# Shaping a nanobody against a PadR-family regulator

A tryptophan on a helix, with a glutamate as its neighbor, is the landmark of this binding site. The target is a PadR N-terminal domain-containing transcription regulator from Bacillota, and the binder is a 124-residue nanobody.

Target sequence: MSRANSLQTEQLTDSAYYILLALIVPRHGYAIMKYIEELTDGEVKIGPATLYTLIKKMQKTGYILLNEDDDDRRKTYQLTAKGEWVITAEIERRLRMARHGNAALHQSKEEASHEKE

Starting nanobody: QVQLQESGGGLEQAGDSLRLSCAASGLTFSLYGAGWFRQAPGKEREFVAYIMRILGSTYYTNSVKGRFTISRDNAKNTVYLQMNSLKPEDTAVYYCARKRRANEDFSPSTFDYWGQGTQVTVSS

This is the structural model for those sequences.
């Protein structure tokens, strides 16, 4: 079992995280991939196979739903209320991790400044 | 620091309407919205309503569904509770609070930065 699996059952892989971020606004699959690449300046690229595997999983868990608009031949996905809770929790977790990192760096600088104690 | 201030409480008759406001000062409501609780004399603080920041999904306790509407104005860092068809059992001190955990557990322990409260009294 990886260390990531021992933390919380609600944690997202980075790919799932970015897909849910892209679905804060309803989007079809190509638009999801394009949004993520643009948002991350090319640091994150999600291919079609990974995208649709994760979409299927997230539909099954109730995080997203498919819009059934008969006038639009492209499938458009969007968050559910459960999906909004999940992405909000994950954003908060990542912000906390960043704050912990900053605190640790600040403490290290303070300890270095007090070395002559 | 985040501070929440309720306003709009008062004395109303049954069937009347009242609108409460909750304004945040300090940090914005970024990822967190605000919710409403109420506490009647001799009772524990109970959940009333909550609105999410991103999609605006709303949650209500059963006794207020269809009568109360929560809304928000993110630009003003303000959350509102429109209370219609007031009943004497709505009499309570109403508190605004920010959600501390991003989940569907609406117990008081999952909220922080509680306001001072505003009294709503509904006579028959």
């Amino acid at each position: 079992m990886s260390r990531a699996n021992s933390l919380q059952t609600e944690q997202l892989t980075d790919s799932a995280y970015y897909i849910l971020l892209a679905l804060i606004v309803p989007r079809h699959g190509y638009a999801i991939m394009k949004y993520i690449e643009e948002l991350t300046d090319g640091e994150v690229k999600i291919g079609p196979a990974t995208l649709y595997t994760l979409i299927k999983k997230m539909q099954k868990t109730g995080y997203i739903l498919l819009n059934e608009d008969d006038d639009d031949r492209r499938k458009t996905y969007q968050l559910t209320a459960k999906g909004e809770w999940v992405i909000t929790a994950e954003i908060e977790r990542r912000l906390r991790m960043a704050r912990h990192g900053n605190a640790a760096l600040h403490q290290s600088k303070e300890e270095a400044s007090h070395e002559k104690e | 620091q985040v501070q929440l201030q309720e306003s709009g409480g008062g004395l109303e008759q049954a069937g009347d309407s009242l609108r409460l406001s909750c304004a945040a000062s300090g940090l914005t409501f970024s990822l967190y919205g605000a919710g409403w609780f109420r506490q009647a004399p001799g009772k524990e603080r109970e959940f009333v309503a909550y609105i999410m920041r991103i999609l605006g999904s709303t949650y209500y306790t059963n006794s207020v569904k269809g009568r109360f509407t929560i809304s928000r104005d993110n630009a003003k860092n303000t959350v509102y509770l429109q209370m219609n068809s007031l009943k004497p059992e709505d009499t309570a001190v109403y508190y605004c609070a920010r959600k501390r955990r991003a989940n569907e557990d609406f117990s008081p322990s999952t909220f922080d930065y509680w306001g001072q409260g505003t009294q709503v009294t509904v006579s028959s």

All structures and binding effects here are computed, not measured at the bench. Numbering runs sequentially along each chain and follows no antibody scheme. Each mutant is built from and compared with the best design so far, called the reference.

## 1. Y50M+G56W+F106L

Binder residues Y50, in the CDR2 loop, and F106, in CDR3, both rest against the target's tryptophan, W85, while G56 grazes target E84. The binder with these swaps should bind far less avidly than the reference. No reliable complex emerges. Losing aromatic rings beside W85 or crowding E84 could each be responsible.

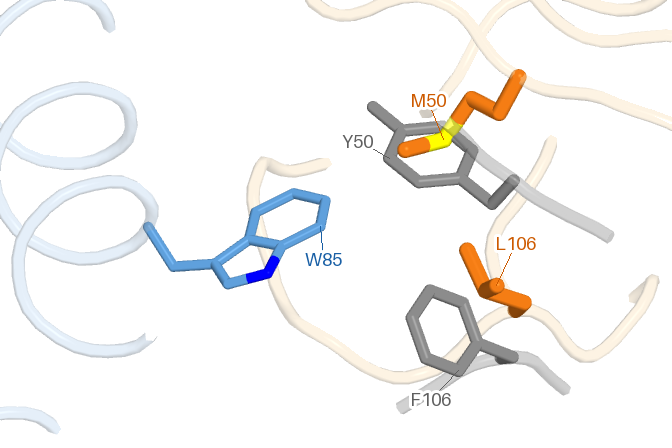
Y50M and F106L beside target W85, with old side chains gray, new ones orange and target residues blue. In every panel, a dashed line is a polar contact in that particular model; the text goes by what most predictions agree on, which may be fewer bonds.

## 2. M52F

M52 in CDR2 lies against target E84 and W85. According to the prediction, this mutant binds far worse than the reference. It has no dependable pose, perhaps because a rigid ring cannot fit where flexible methionine does.

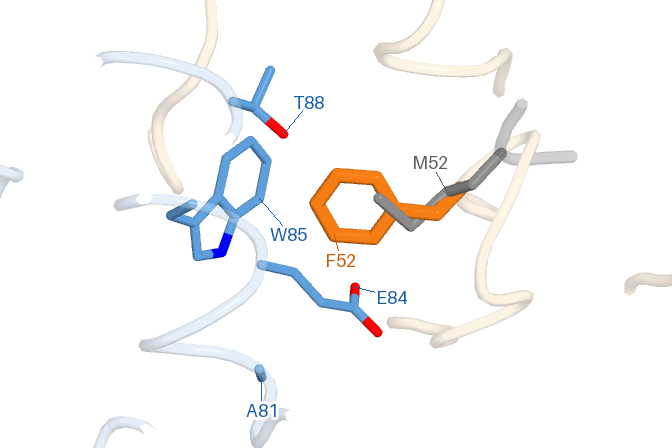
M52F with target A81, E84, W85 and T88.

## 3. E104W

E104 in CDR3 leans on target W85 and hydrogen-bonds to it. For E104W, the computed binding verdict is unfavorable. The new contacts are uncertain, but a second tryptophan may be too bulky here.

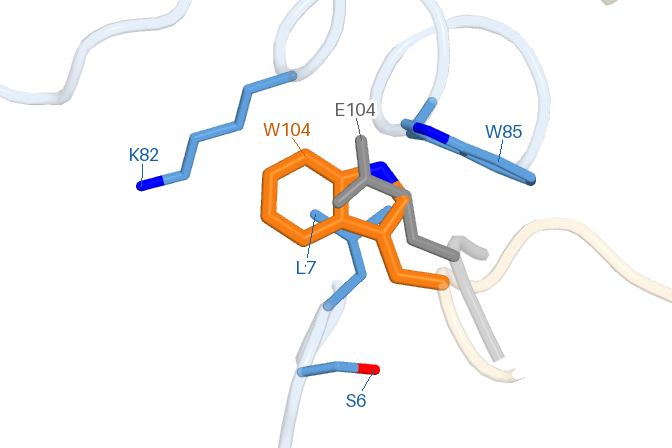
E104W with target S6, L7, K82 and W85.

## 4. L55Y+R100I+E104Y

L55 in CDR2 touches target L79 and E84, and its backbone hydrogen-bonds to the latter. In CDR3, R100 has no steady partner and E104 meets target W85. Put into the reference, these swaps are predicted to impair binding. The binder cannot be placed confidently. A large ring at 104 is again a suspect, though the other swaps may contribute.

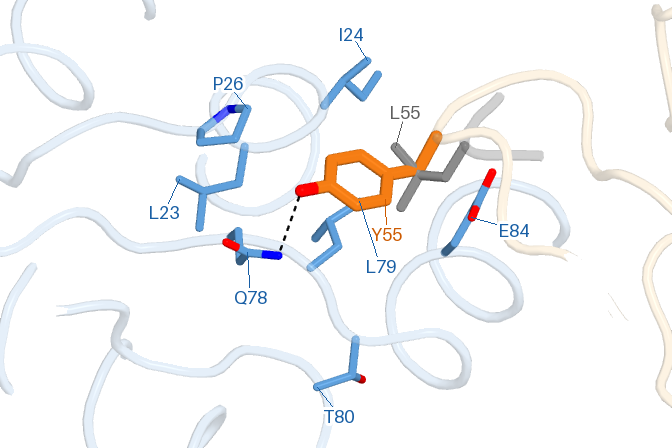
L55Y with target residues including I24, L79 and E84.

## 5. Y32R+I54R+N103V

Y32 in CDR1 rests on target E92, and N103 in CDR3 brushes target W85. I54 in CDR2 touches target I24 and E84, with a backbone hydrogen bond to E84. The swaps yield a binder expected to grip about as firmly as the reference, which stays.

Binder R32 adds a salt bridge to E92, R54 keeps only the backbone bond, and V103 still just brushes W85. Binder A102 loses its packing on W85. Gains and losses may cancel.

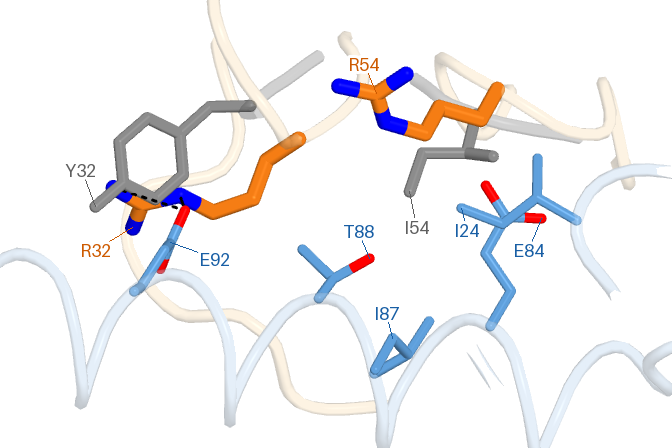
I54R and Y32R with target I24, E84, I87, T88 and E92.

## 6. M52G

This swap removes the binder side chain lying against target E84 and W85. Following M52G, the target is predicted to be bound far worse than by the reference. No trustworthy pose results. Glycine probably leaves a gap and loosens the loop. Together with M52F, this suggests a space that needs filling in a particular shape.

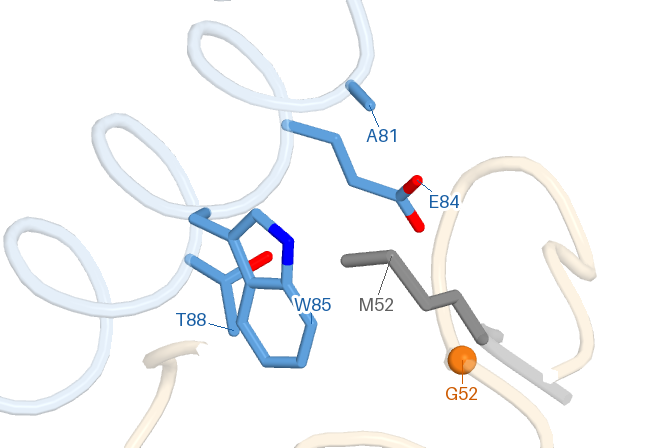
M52G with target A81, E84, W85 and T88.

## 7. I54L

Binder I54, which contacts target I24 and E84, becomes its isomer. The mutant should bind about as avidly as the reference, and it is not kept. Leucine preserves the packing but loses the backbone hydrogen bond to E84, so that particular bond seems dispensable here.

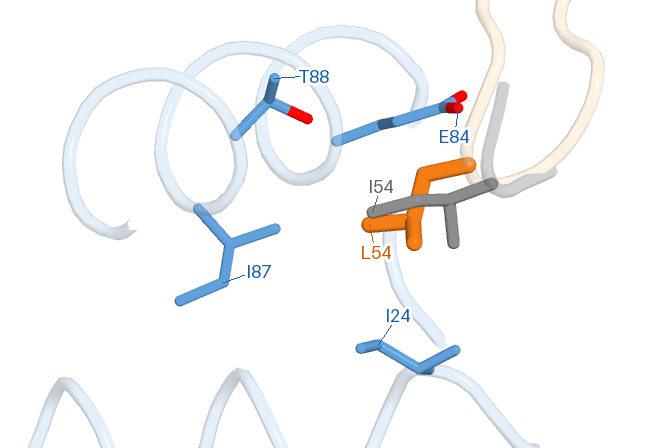
I54L with target I24, E84, I87 and T88.

## 8. E104P

Binder E104 offers target W85 both packing and a hydrogen bond. The prediction has the proline mutant binding better than the reference, and it becomes the new reference.

P104 keeps the packing and gives up the hydrogen bond. Proline's small ring may present a nonpolar surface without tryptophan's bulk. It also restricts the backbone, which could hold CDR3 closer to its bound shape.

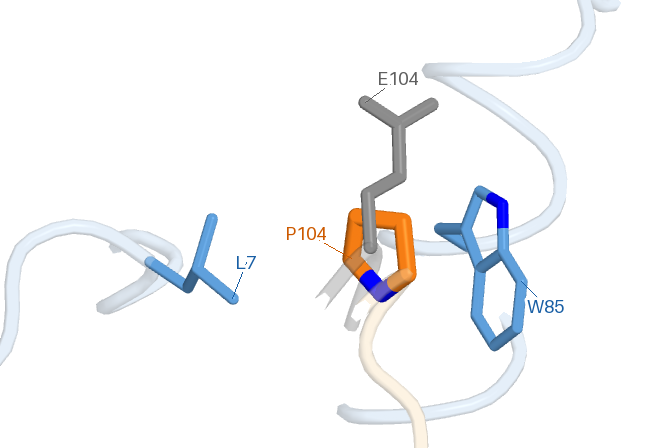
E104P with target L7 and W85.

## 9. R101E+A102G

In CDR3, R101 sits near target R96, another positive charge, while A102 nestles against target W85, T88 and A89. For this pair, the predicted verdict is strongly unfavorable. No convincing complex forms in the model. Reversing the charge might have relieved repulsion, but losing alanine's methyl group and adding flexibility may cost more. The two effects cannot be separated.

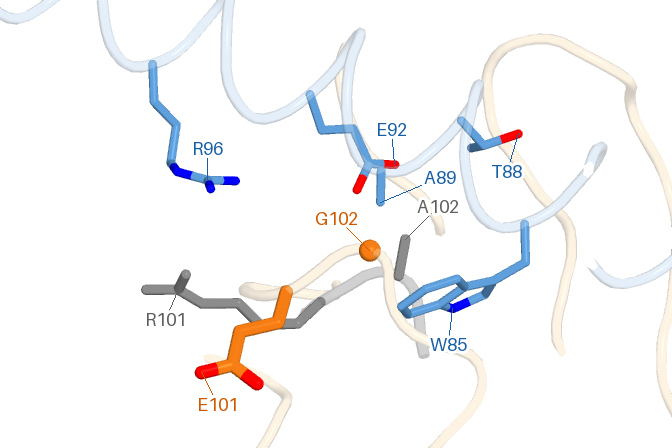
A102G and R101E with target W85, T88, A89, E92 and R96.

## 10. R53W+F106G

R53 in CDR2 only skims target E84, whereas binder F106 presses on target W85. Introduced into the reference, the swaps weaken modelled binding.

Binder W53 remains peripheral, and G106 has no lasting contact. Binder S57 gains a backbone hydrogen bond to E84, while A102 loses target T88. The missing ring beside W85 is the likelier cause, though it is not tested alone.

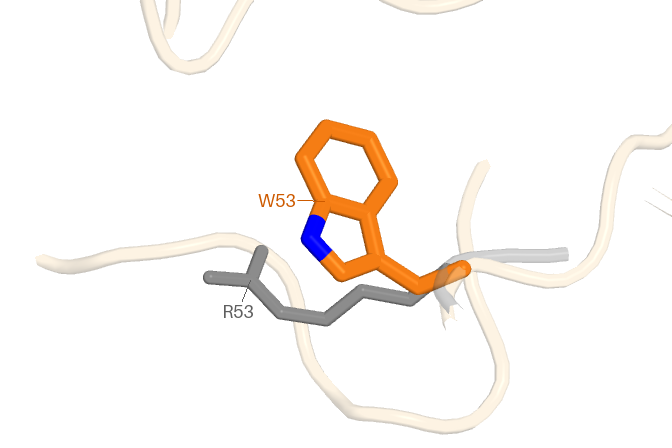
R53W, with no target residue close enough to be drawn.

## 11. I54N+L55V+A102E

Binder I54 and L55 cover target I24, L79 and E84, and binder A102 fits against target W85, T88 and A89. The swaps yield a binder predicted to grip far less firmly than the reference. Its placement is unresolved. Plausibly, CDR2 loses hydrophobic coverage while glutamate forces a charge into a space suited to a methyl group.

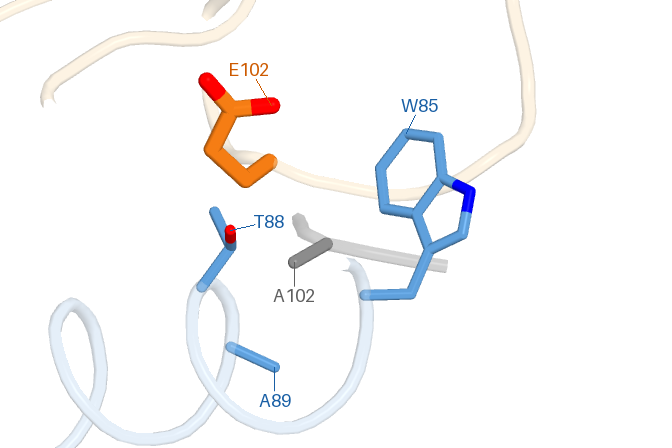
A102E with target W85, T88 and A89.

## 12. L55H

Binder L55 lies against target L79 and E84, with a backbone bond to E84. After L55H, the target is expected to be bound worse than by the reference.

Histidine touches E84 and hydrogen-bonds to it and to the backbone of target I24, but leaves L79. Elsewhere in the binder, R53 gains target T88, L31 loses target I91, and I54 loses its backbone bond to E84. Polar groups must shed water to pair up, so the new bonds may not repay the lost hydrophobic packing.

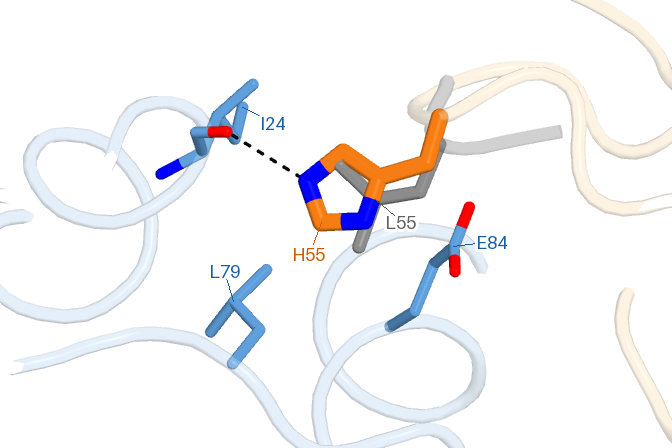
L55H with target I24, L79 and E84.

## 13. L31I+F106A

L31 in CDR1 contacts target I91, and binder F106 contacts target W85. This mutant should bind far less avidly than the reference. It gives no reliable pose to inspect. Removing the ring at 106 again accompanies a loss, although altered branching at 31 may also matter.

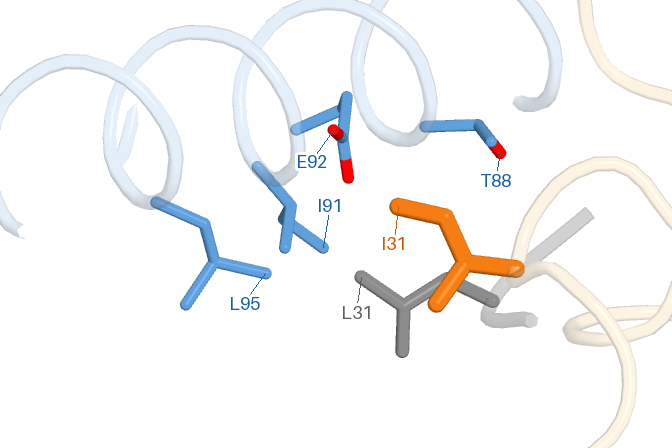
L31I with target T88, I91, E92 and L95.

## 14. R53G+N103S+D112A

Binder R53 and N103 graze target E84 and W85 respectively, and D112 in CDR3 has no steady contact. The computed verdict on binding is favorable, and all three swaps enter the reference.

The new residues stay marginal, with S103 now also brushing target L7. Binder R101 gains packing against target R96. These contacts hardly explain the gain, which may come from how the loops settle.

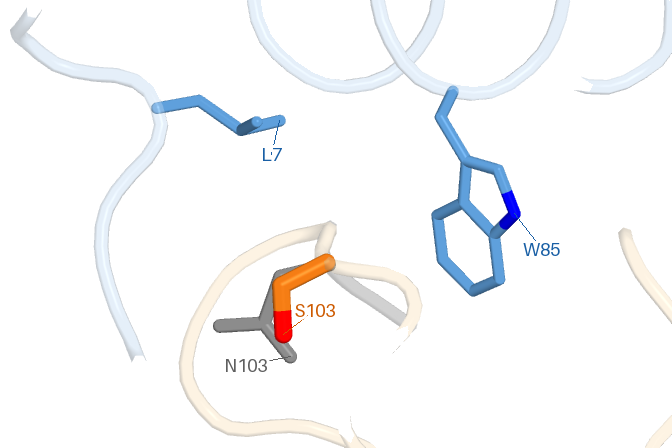
N103S with target L7 and W85.

## 15. L31A+S57Y+R101Y

Binder L31 now rests on target T88 and I91, S57 in CDR2 hydrogen-bonds to target E84, and R101 lies along target R96. Placed in the reference, these swaps are predicted to impair binding.

Binder A31 loses steady contact, Y57 trades its hydrogen bond for packing on target T80 and A81, and Y101 only skims target E92 and R96. Binder I54, L55 and G56 also lose contacts with target T88, I24 and E84 respectively. The damage appears spread across the loops, with no single swap clearly responsible.

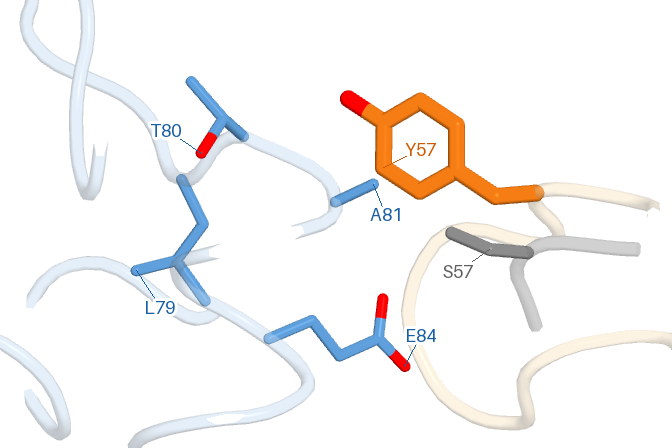
S57Y with target L79, T80, A81 and E84.

## 16. Y32L+D105E

Binder Y32 leans on target E92, while D105 in CDR3 has no persistent partner on the target. The pair yields a binder predicted to grip more firmly than the reference, and both swaps are kept.

L32 still touches E92, and E105 remains uninvolved, so the contacts leave the gain unexplained. Leucine may fit the helix more neatly, or the longer acid may influence CDR3.

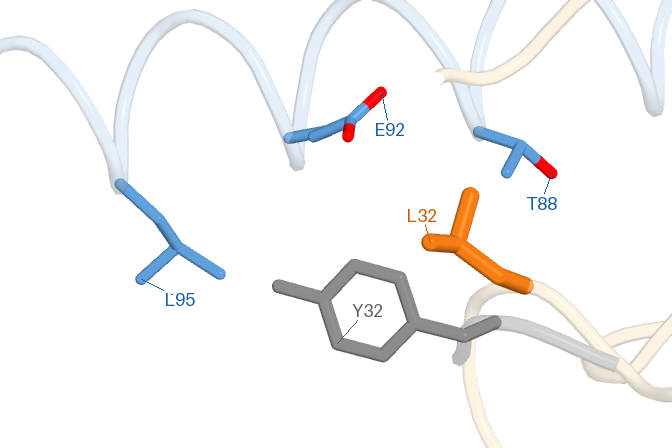
Y32L with target T88, E92 and L95.

## 17. I54Y

Binder I54 now touches target I24 and T88, and its backbone bonds to target E84. Following I54Y, the target should be bound worse than by the reference.

Tyrosine makes no steady contact, and binder G56 also loses its backbone bond to E84. A rigid ring may displace the loop in a way that leucine and flexible arginine avoid.

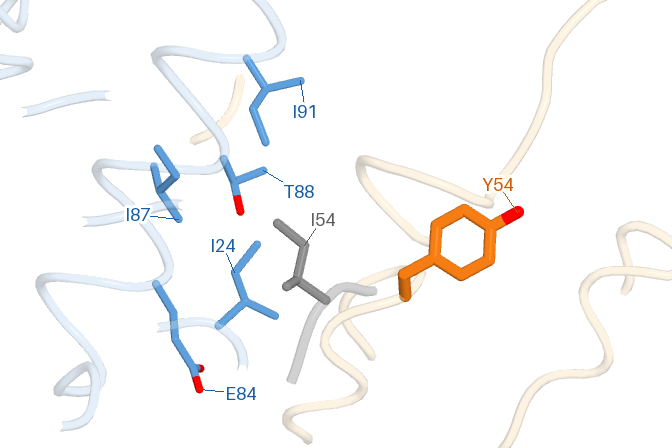
I54Y with target I24, E84, I87, T88 and I91.

## What this target wants

The best design is mutant 16, which carries Y32L+R53G+N103S+E104P+D105E+D112A relative to the start. It is predicted to bind far better than the starting nanobody, with a confidently modelled interface.

Final sequence: QVQLQESGGGLEQAGDSLRLSCAASGLTFSLLGAGWFRQAPGKEREFVAYIMGILGSTYYTNSVKGRFTISRDNAKNTVYLQMNSLKPEDTAVYYCARKRRASPEFSPSTFAYWGQGTQVTVSS

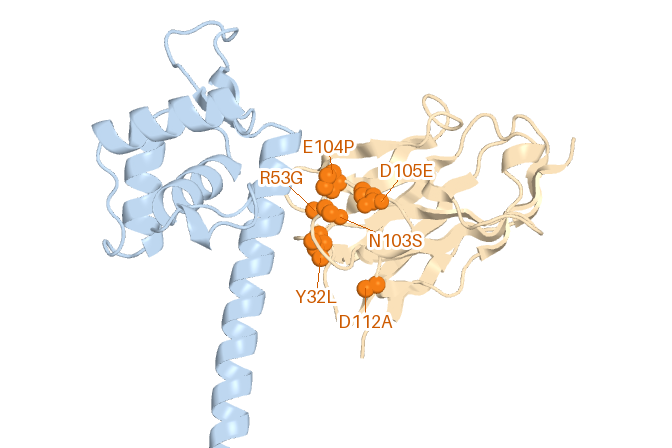
The final complex, with the target pale blue, the binder pale orange and side chains that differ from the start as orange spheres.

The predictions favor surrounding target W85 with binder Y50, M52, Y59, K99, A102, P104 and F106. Single swaps support methionine at 52 and compact proline at 104. Combined swaps suggest, less securely, keeping a small alanine at 102 and an aromatic ring at 106.

They also favor a CDR2 that offers target E84 hydrogen bonds from the backbone of residues 54 to 57 and from the S57 side chain. Aliphatic side chains suit the nearby target I24 and L79: isoleucine or leucine at 54, and leucine at 55. Farther along the helix, binder leucines 31 and 32 together cover target T88, I91 and E92.

The models disfavor large rings at 52, 54 and 104, glycine at 52, and trading the hydrophobic packing at 55 for hydrogen bonds.